Engineer: The target is a glyoxalase family protein from Enterococcus.

Target sequence: MNHIEIYVANLANTVQFYHWLLVCNLEFELDTHWVNGVTFRQGDCYLVFVEVAKEKQSMGYNRTHIGLNHLAFWATSRLKVDQIHDQLTIMNPTTLLYDQLYPFAGGQNQYAVYFEDPDRIKLEVVAV

Starting minibinder: GNSKAQPLNMDEGDFKEIQSKIDIEKLKKMSKREARKEVFRIFYEVLKKNGKLKGPMPFDSVLNALKKYLSKEEYELYLRLTVQ

Predicted starting complex, target first:
């Protein structure tokens, strides 16, 4: 995969969140940052986030509609998954999904944490 | 710490307040995961209360702050209790 581009409501909130998630926890790098967008890179793969005009935001994102259900990222270890989960339980516990099933909400062979980003996009961080 | 973690926007007064809320003897009785969460919680709550956070706080920034403000011996004790 070369890249995914995602439209977001507030770029500042998106940058703060994904810098924490991707750069600080998952070994991504901040690649570029311009007035309306940001790119985070891991090797040859990158994610692009672009803030859209307010008049295009009324529909919002809904993961139960046709389209993207969630994004999943590899963690380097189960310890990293736990660290992300611990940080979320303190900072933003209401963003956690399926927490009663943690760390096996995705099945017994998938050690994972599920949560929402600032636009309520569903995310998964998984280790083997 | 992780060198990619941004420095926390805190001063020595913030650190002294955080340190006053940490009970080392209680941390010694916890699992490493529980002790790590407790230290993280105290940093987060104090810095949030004091208006020092712009977004999510990474745990490696907490480790970097401990290294900056504590003696080598104290920092190594925190590492043994939370990570090592």

Analyst: Every structure and outcome here is a model's prediction, plausible but unverified by measurement.

Engineer: The first round changes binder arginine 36 to leucine, phenylalanine 40 to valine, arginine 41 to isoleucine and aspartate 60 to asparagine. On the target, Arg36 forms a salt bridge with Asp86, Phe40 rests against Gln87, Ile90 and Met91, Arg41 meets Ile90, and Asp60 grazes Cys24. How does this compare with the start?

Analyst: Far behind in predicted binding, with no reliable placement on the target. Losing a charge pair and shrinking a hydrophobic contact could both hurt. The start remains the working design.

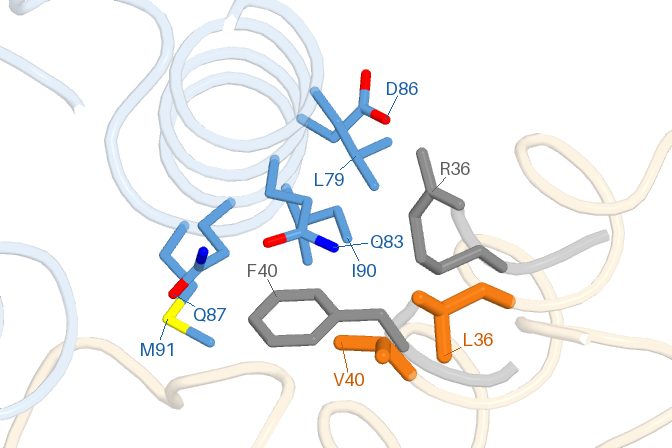
Phenylalanine 40 to valine and arginine 36 to leucine near target Asp86, Ile90 and Met91, with old side chains gray, new ones orange and target residues blue. Throughout, dashed lines are the polar contacts of just the one model drawn; some don't hold up in repeat predictions, and the text doesn't count them.

Engineer: Next come binder alanine 5 to tyrosine, lysine 37 to methionine, tyrosine 44 to arginine and phenylalanine 59 to glycine. On the target, Ala5 brushes Cys24, Lys37 touches Asp86, Tyr44 covers Ile90 and Met91, and Phe59 contacts Gln87. Stronger or weaker?

Analyst: Much weaker, the model predicts, and the docking is uncertain. Arginine brings charge to a greasy patch, and glycine may loosen the binder's fourth helix.

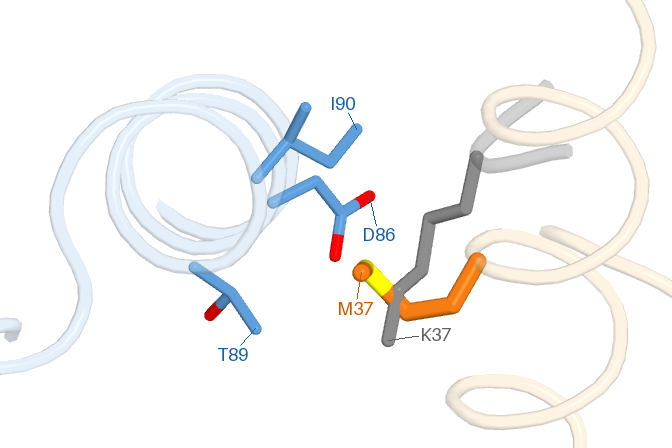
Lysine 37 to methionine beside target Asp86, Thr89 and Ile90.

Engineer: What happens to affinity with binder arginine 33 to tyrosine and tyrosine 44 to phenylalanine? Arg33 forms salt bridges with target Asp82 and Asp86 and hydrogen-bonds to His85, while Tyr44 lies on Ile90 and Met91.

Analyst: Predicted affinity falls sharply, and no convincing complex emerges. Tyrosine cannot replace a positive charge between aspartates, though the hydroxyl lost at 44 may also matter.

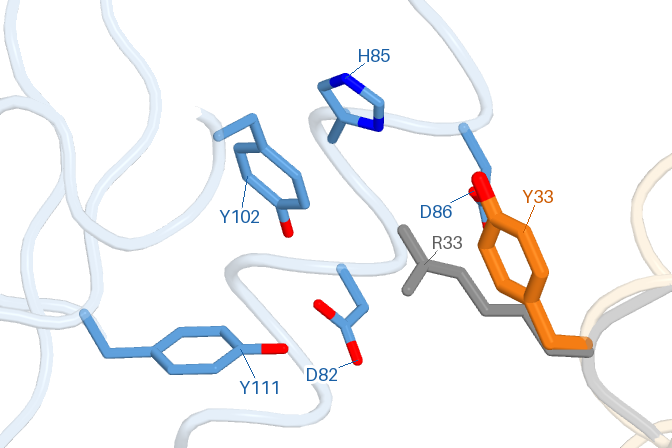
Arginine 33 to tyrosine near target Asp82, His85 and Asp86, overlaid on the earlier pose.

Engineer: Consider binder lysine 4 to arginine, arginine 36 to valine, lysine 37 to glutamate and phenylalanine 40 to glutamine. Lys4 skims the target around Val23, Arg36 and Lys37 meet Asp86, and Phe40 sits on Ile90 and Met91. Worth it?

Analyst: Probably not. Binding is predicted to fall steeply, with no dependable pose. Glutamate may repel target Asp86, and glutamine suits the nonpolar patch poorly.

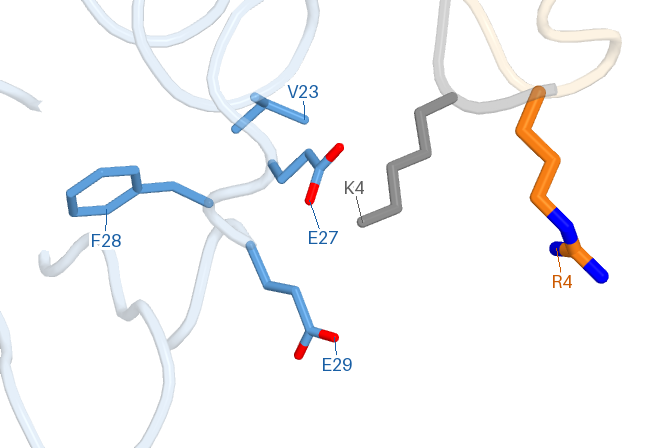
Lysine 4 to arginine near target Val23, Glu27 and Glu29, overlaid on the earlier pose.

Engineer: How do binder asparagine 2 to tyrosine and arginine 33 to methionine stack up? Asn2 hydrogen-bonds to the backbone of target Cys24, and Arg33 pairs with the aspartates.

Analyst: Far behind the working design in the prediction, and without a settled position. Methionine is long but uncharged, so lost salt bridges are a plausible cause, although Asn2 goes too.

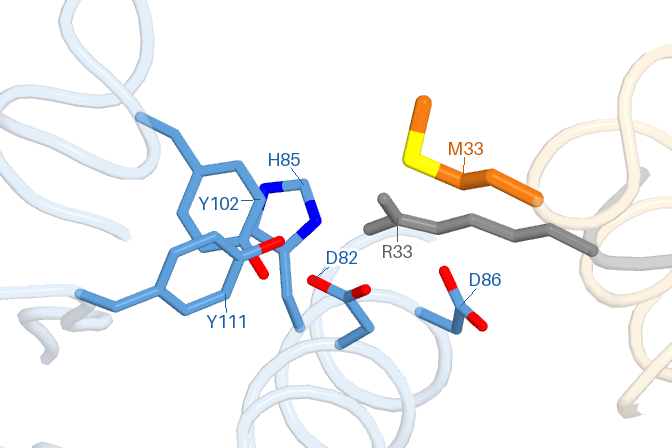
Arginine 33 to methionine beside target Asp82, His85 and Asp86.

Engineer: Does binder phenylalanine 40 to threonine, alone, strengthen or weaken the complex? The ring lies against target Gln87, Ile90 and Met91.

Analyst: It greatly weakens the modelled complex, leaving no trustworthy pose. Here the mutation is isolated. A short, polar side chain presumably cannot cover the surface that the ring buries.

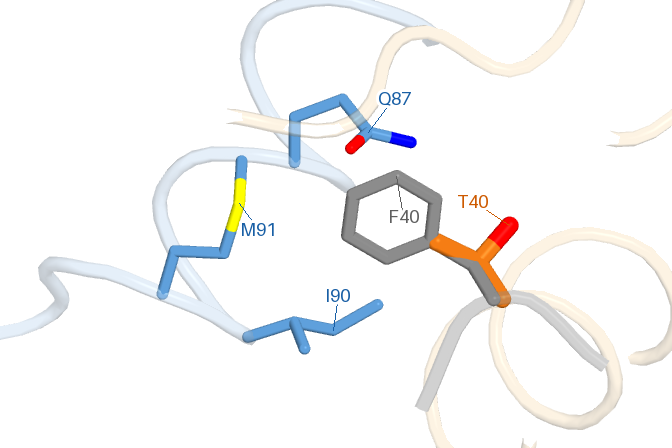
Phenylalanine 40 to threonine facing target Gln87, Ile90 and Met91.

Engineer: And affinity with binder lysine 37 to arginine and tyrosine 44 to phenylalanine? The originals touch target Asp86 and the Ile90 and Met91 patch, respectively.

Analyst: Computed affinity plunges, and the placement is unreliable. Both mutations are conservative, and the contacts don't explain so large a loss.

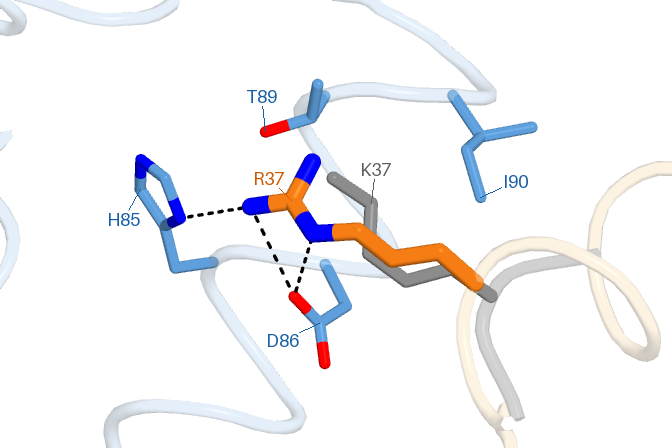
Lysine 37 to arginine near target Asp86, Thr89 and Ile90.

Engineer: I'm thinking about binder phenylalanine 40 to glutamine, lysine 54 to glutamine, methionine 57 to histidine and proline 58 to methionine. Besides Phe40's patch, the target contacts are Gln16 for Lys54's backbone, Trp20 lightly for Met57, and Trp20 and Cys24 for Pro58. Worthwhile?

Analyst: Probably not, as much poorer binding is expected and no clear pose forms. Losing Phe40 could suffice, so this says little about the loop mutations.

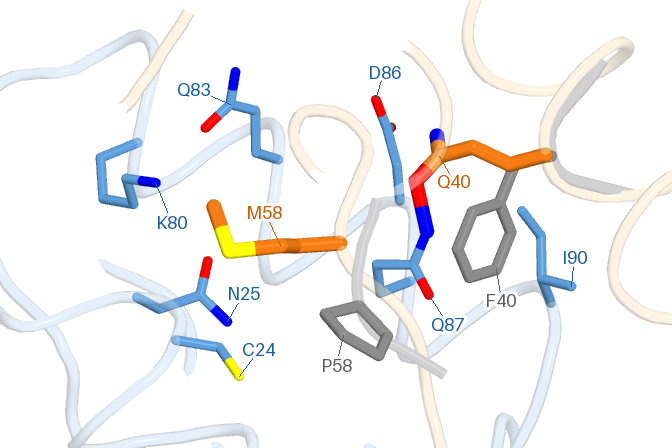
Proline 58 to methionine and phenylalanine 40 to glutamine near target Cys24, Gln87 and Ile90.

Engineer: Where do binder phenylalanine 40 to methionine and lysine 54 to glutamine stand? The same contacts are involved, target Ile90 and Met91 for the ring and Gln16 for the backbone.

Analyst: Far behind on predicted binding, with doubtful docking. Glutamine can offer the same backbone bond, so I suspect position 40, where a flexible hydrophobic chain may not replace a flat ring.

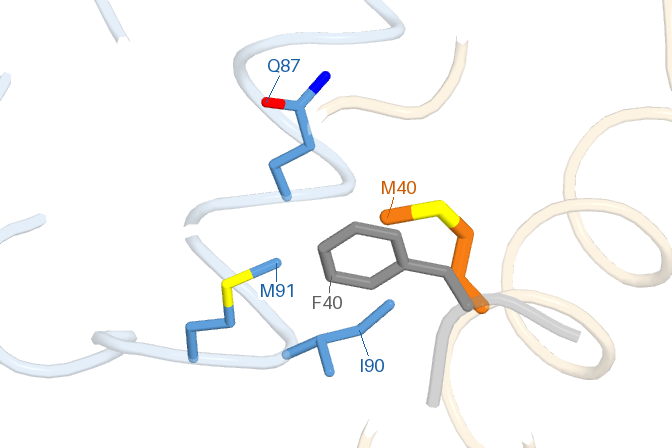
Phenylalanine 40 to methionine beside target Gln87, Ile90 and Met91.

Engineer: Now binder proline 58 to serine and phenylalanine 59 to leucine. Pro58 rests on target Trp20 and Cys24, while Phe59 touches Gln87 and bonds to it through the backbone. Stronger or weaker?

Analyst: Stronger in the model, and this becomes the working design. Ser58 retains Cys24 but gives up Trp20. Leu59 keeps both interactions with Gln87 and adds target Gln83, while binder Arg33 loses its bond to His85. Leucine may fit better against the target's helix, or serine may relax the loop, but their effects can't be separated.

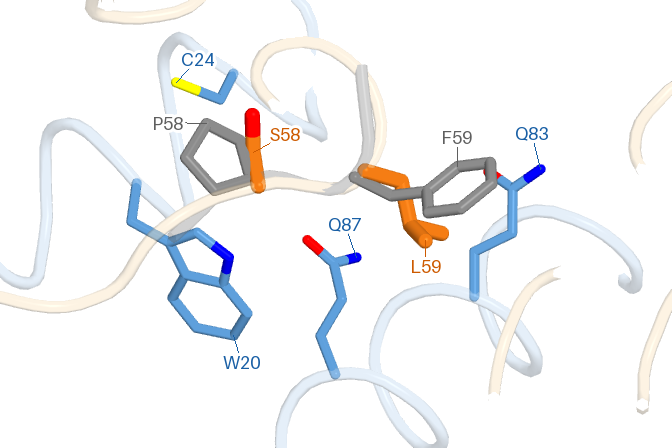
Proline 58 to serine and phenylalanine 59 to leucine near target Trp20, Cys24, Gln83 and Gln87.

Engineer: From there, what do binder phenylalanine 40 to histidine and serine 58 to lysine do to affinity? Phe40 still covers target Ile90 and Met91, and Ser58 touches Cys24.

Analyst: Predicted affinity drops heavily, with no credible arrangement. Histidine's ring is smaller and more polar, and lysine may be too bulky beside Cys24.

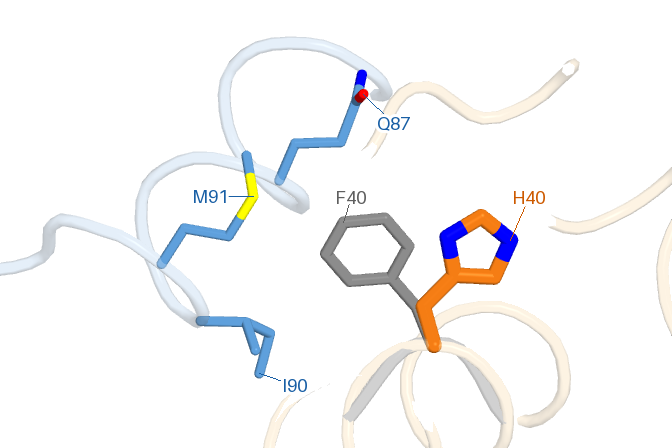
Phenylalanine 40 to histidine near target Gln87, Ile90 and Met91, overlaid on the earlier pose.

Engineer: Are binder lysine 4 to tyrosine, lysine 37 to phenylalanine, phenylalanine 40 to tyrosine and proline 56 to asparagine worth trying? Lys4 has no lasting contact, and Lys37 now touches target Asp86 and Ile90 and hydrogen-bonds to Thr89. Phe40 holds its patch, and Pro56 meets Trp20.

Analyst: Probably not. A large loss of binding is predicted, and the pose is unresolved. Phenylalanine cannot make the Thr89 bond, and the mutations at 40 and 56 add polar groups near hydrophobic surfaces.

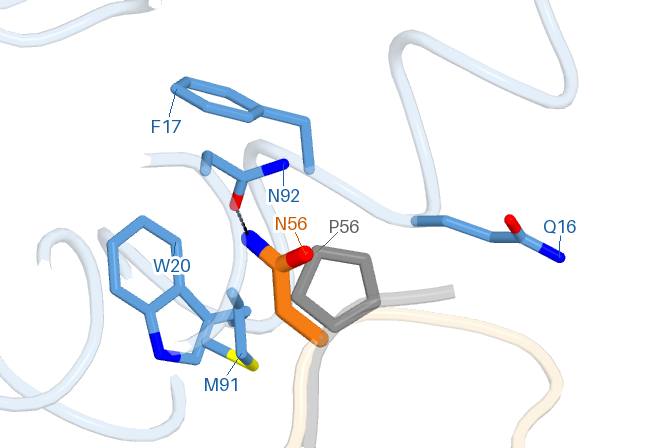
Proline 56 to asparagine near target Phe17, Trp20 and Met91.

Engineer: How do binder phenylalanine 40 to glutamine and proline 56 to alanine compare? Those residues lie on target Ile90 and Met91, and on Trp20, respectively.

Analyst: Far behind in computed binding, again without a firm placement. Both remove nonpolar surface, though Phe40's loss obscures whatever alanine does.

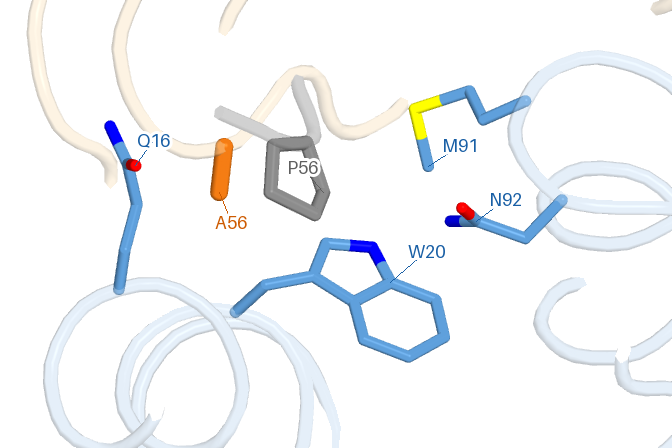
Proline 56 to alanine near target Trp20 and Met91, overlaid on the earlier pose.

Engineer: Does binder proline 56 to leucine, alone, strengthen or weaken things? The proline's partner is target Trp20.

Analyst: It strengthens the predicted complex and is carried forward. Leu56 nestles against target Phe17, Trp20 and Met91, and binder Lys4 gains contact with Val23. The longer, branched side chain probably fills this hydrophobic site more fully.

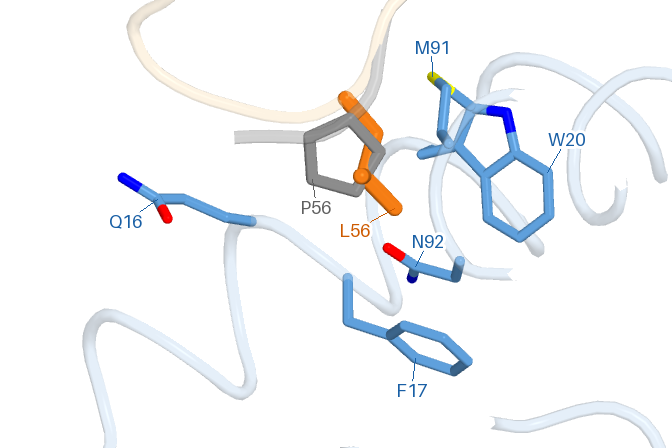
Proline 56 to leucine among target Phe17, Trp20 and Met91.

Engineer: What happens to affinity with binder lysine 4 to phenylalanine, arginine 36 to methionine, serine 58 to methionine and glutamine 84 to valine? On the target, Lys4 meets Val23 and Ser58 meets Cys24. Arg36 now only skims Leu79, Gln83 and Asp86, and Gln84 brushes Leu79.

Analyst: It falls a long way in the prediction, and the binder shifts. Phe4 and Val84 find no stable partner, Met36 touches target Gln83, and Met58 only grazes His19. Binder Met57 picks up His19 as Gln6 loses it, and the bonds to target Thr89 and Gln16 disappear. Extra bulk at 4 or 58 may displace the loops.

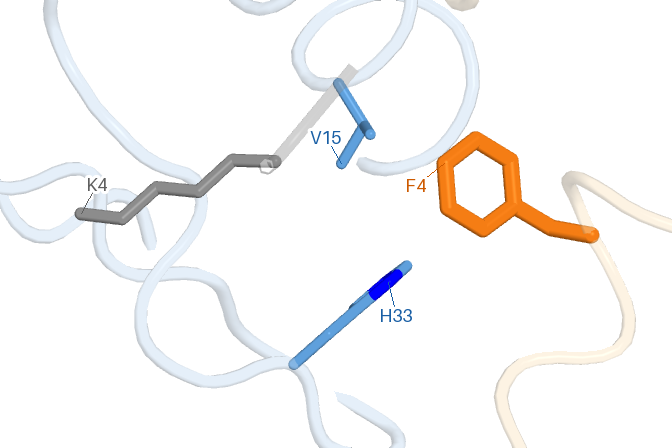
Lysine 4 to phenylalanine with target Val15 and His33, the old binder overlaid on the new pose.

Engineer: Consider binder asparagine 2 to aspartate, arginine 33 to glutamine, lysine 37 to arginine and tyrosine 44 to glutamate. Asn2 currently has no steady partner. On the target, Arg33 holds the aspartates, Lys37 bonds to Thr89, and Tyr44 covers Ile90 and Met91. Worth it?

Analyst: Probably not, since modelled binding is much worse and the docking is uncertain. Glutamine forfeits the salt bridges, and glutamate would put charge against hydrophobic residues.

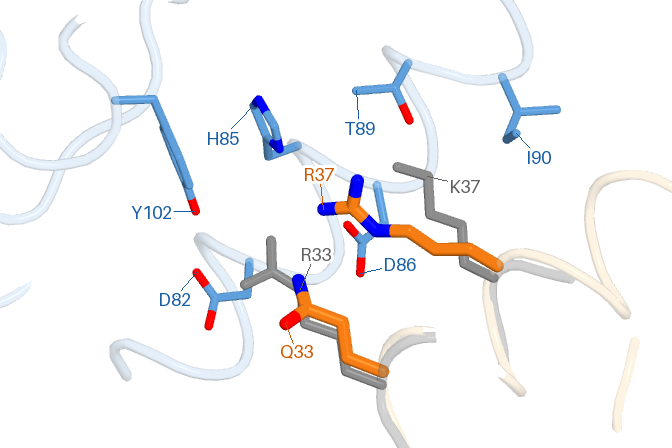
Arginine 33 to glutamine and lysine 37 to arginine near target Asp82, Asp86 and Thr89, overlaid on the earlier pose.

Engineer: How do binder phenylalanine 40 to proline and tyrosine 44 to leucine fare? Both rings lean on target Ile90 and Met91.

Analyst: Far behind the working design in predicted binding, with no reliable pose. The aromatic cover is gone, and proline may also distort the binder's third helix.

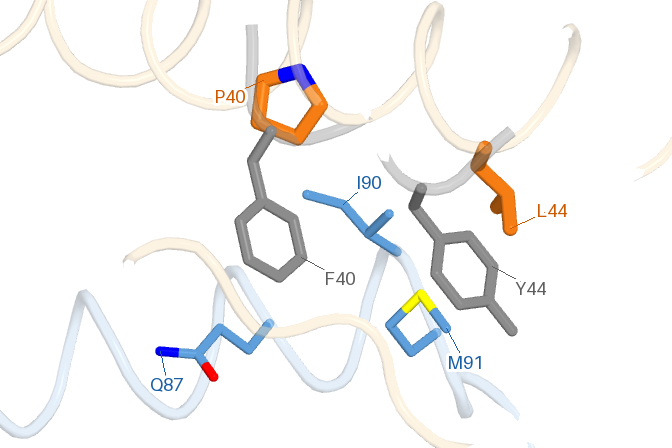
Tyrosine 44 to leucine and phenylalanine 40 to proline near target Gln87, Ile90 and Met91.

Engineer: Take binder arginine 33 to methionine, phenylalanine 40 to glutamine, tyrosine 44 to alanine and leucine 59 to alanine. Between them, the originals contact target Asp82, Gln83, Asp86, Gln87, Ile90 and Met91. Stronger or weaker?

Analyst: Much weaker by prediction, and no convincing complex forms. Removing charge pairing and packing together likely leaves little to grip that target helix.

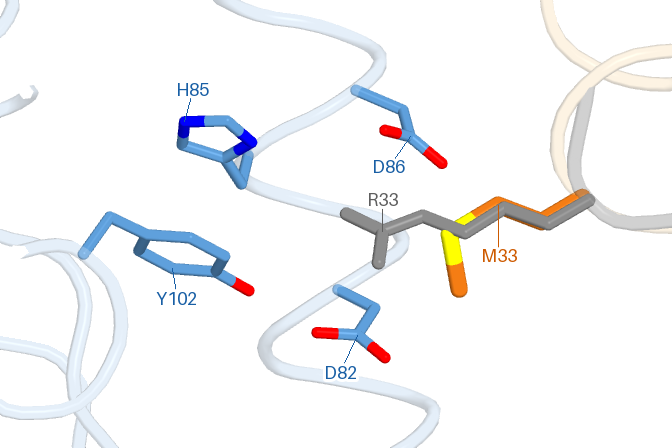
Arginine 33 to methionine near target Asp82, His85 and Asp86, overlaid on the earlier pose.

Engineer: And affinity with binder glutamine 19 to methionine, arginine 36 to asparagine, lysine 54 to glutamate and tyrosine 69 to arginine? Gln19 and Tyr69 have no regular target contact, Arg36 brushes Leu79, Gln83 and Asp86, and Lys54's backbone bonds to Gln16.

Analyst: Predicted affinity rises, and all these mutations are kept. Glu54 preserves the backbone bond, while Met19, Asn36 and Arg69 make no lasting target contact. The contacts don't account for the gain.

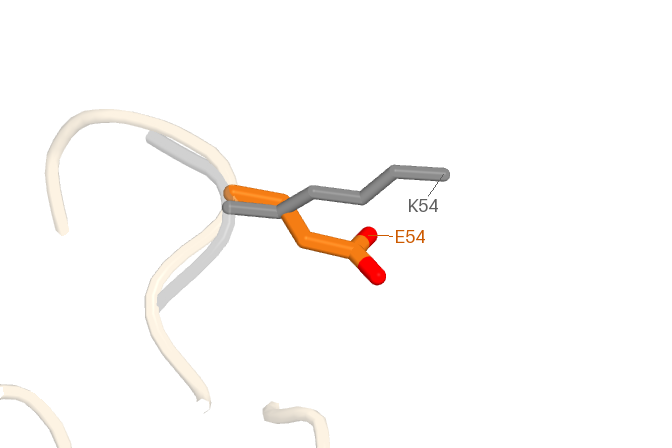
Lysine 54 to glutamate, with no target residue close enough to be drawn.

Engineer: Which design is best overall?

Analyst: That one, with a confidently modelled interface and far better predicted binding than the start. It combines serine 58, leucine 59 and leucine 56 with methionine 19, asparagine 36, glutamate 54 and arginine 69.

Final sequence: GNSKAQPLNMDEGDFKEIMSKIDIEKLKKMSKREANKEVFRIFYEVLKKNGKLEGLMSLDSVLNALKKRLSKEEYELYLRLTVQ

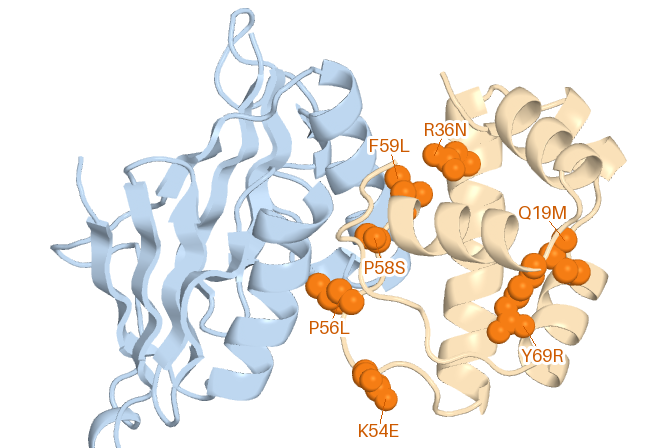
The final complex, with the target pale blue, the binder pale orange and side chains that differ from the start as orange spheres.

Engineer: So what does this target want from a binder?

Analyst: The predictions favor hydrophobic cover for target Ile90 and Met91, supplied by binder Phe40 and Tyr44, with Arg41 alongside. They also favor leucine at binder position 56, against target Phe17, Trp20 and Met91. Phe40 and Leu56 have the clearest support, because single mutations test those positions.

Nearby, they favor positive binder residues: Arg33 for target Asp82 and Asp86, and Lys37 for Asp86 and Thr89. Small Ser58 sits by target Cys24, with Leu59 against Gln83 and Gln87. That evidence comes from combined mutations.

Backbone bonds link binder positions 54, 57 and 59 to target Gln16, Trp20 and Gln87. At the edge, binder Asn2 bonds to the backbone of target Val23 and Cys24, and Lys4 pairs with Glu29. Binder positions 36 and 54 can do without a positive charge.

The predictions argue against replacing Phe40 above all. They also caution against neutralizing Arg33, altering Lys37 or Tyr44 even conservatively, and putting a long side chain at 58.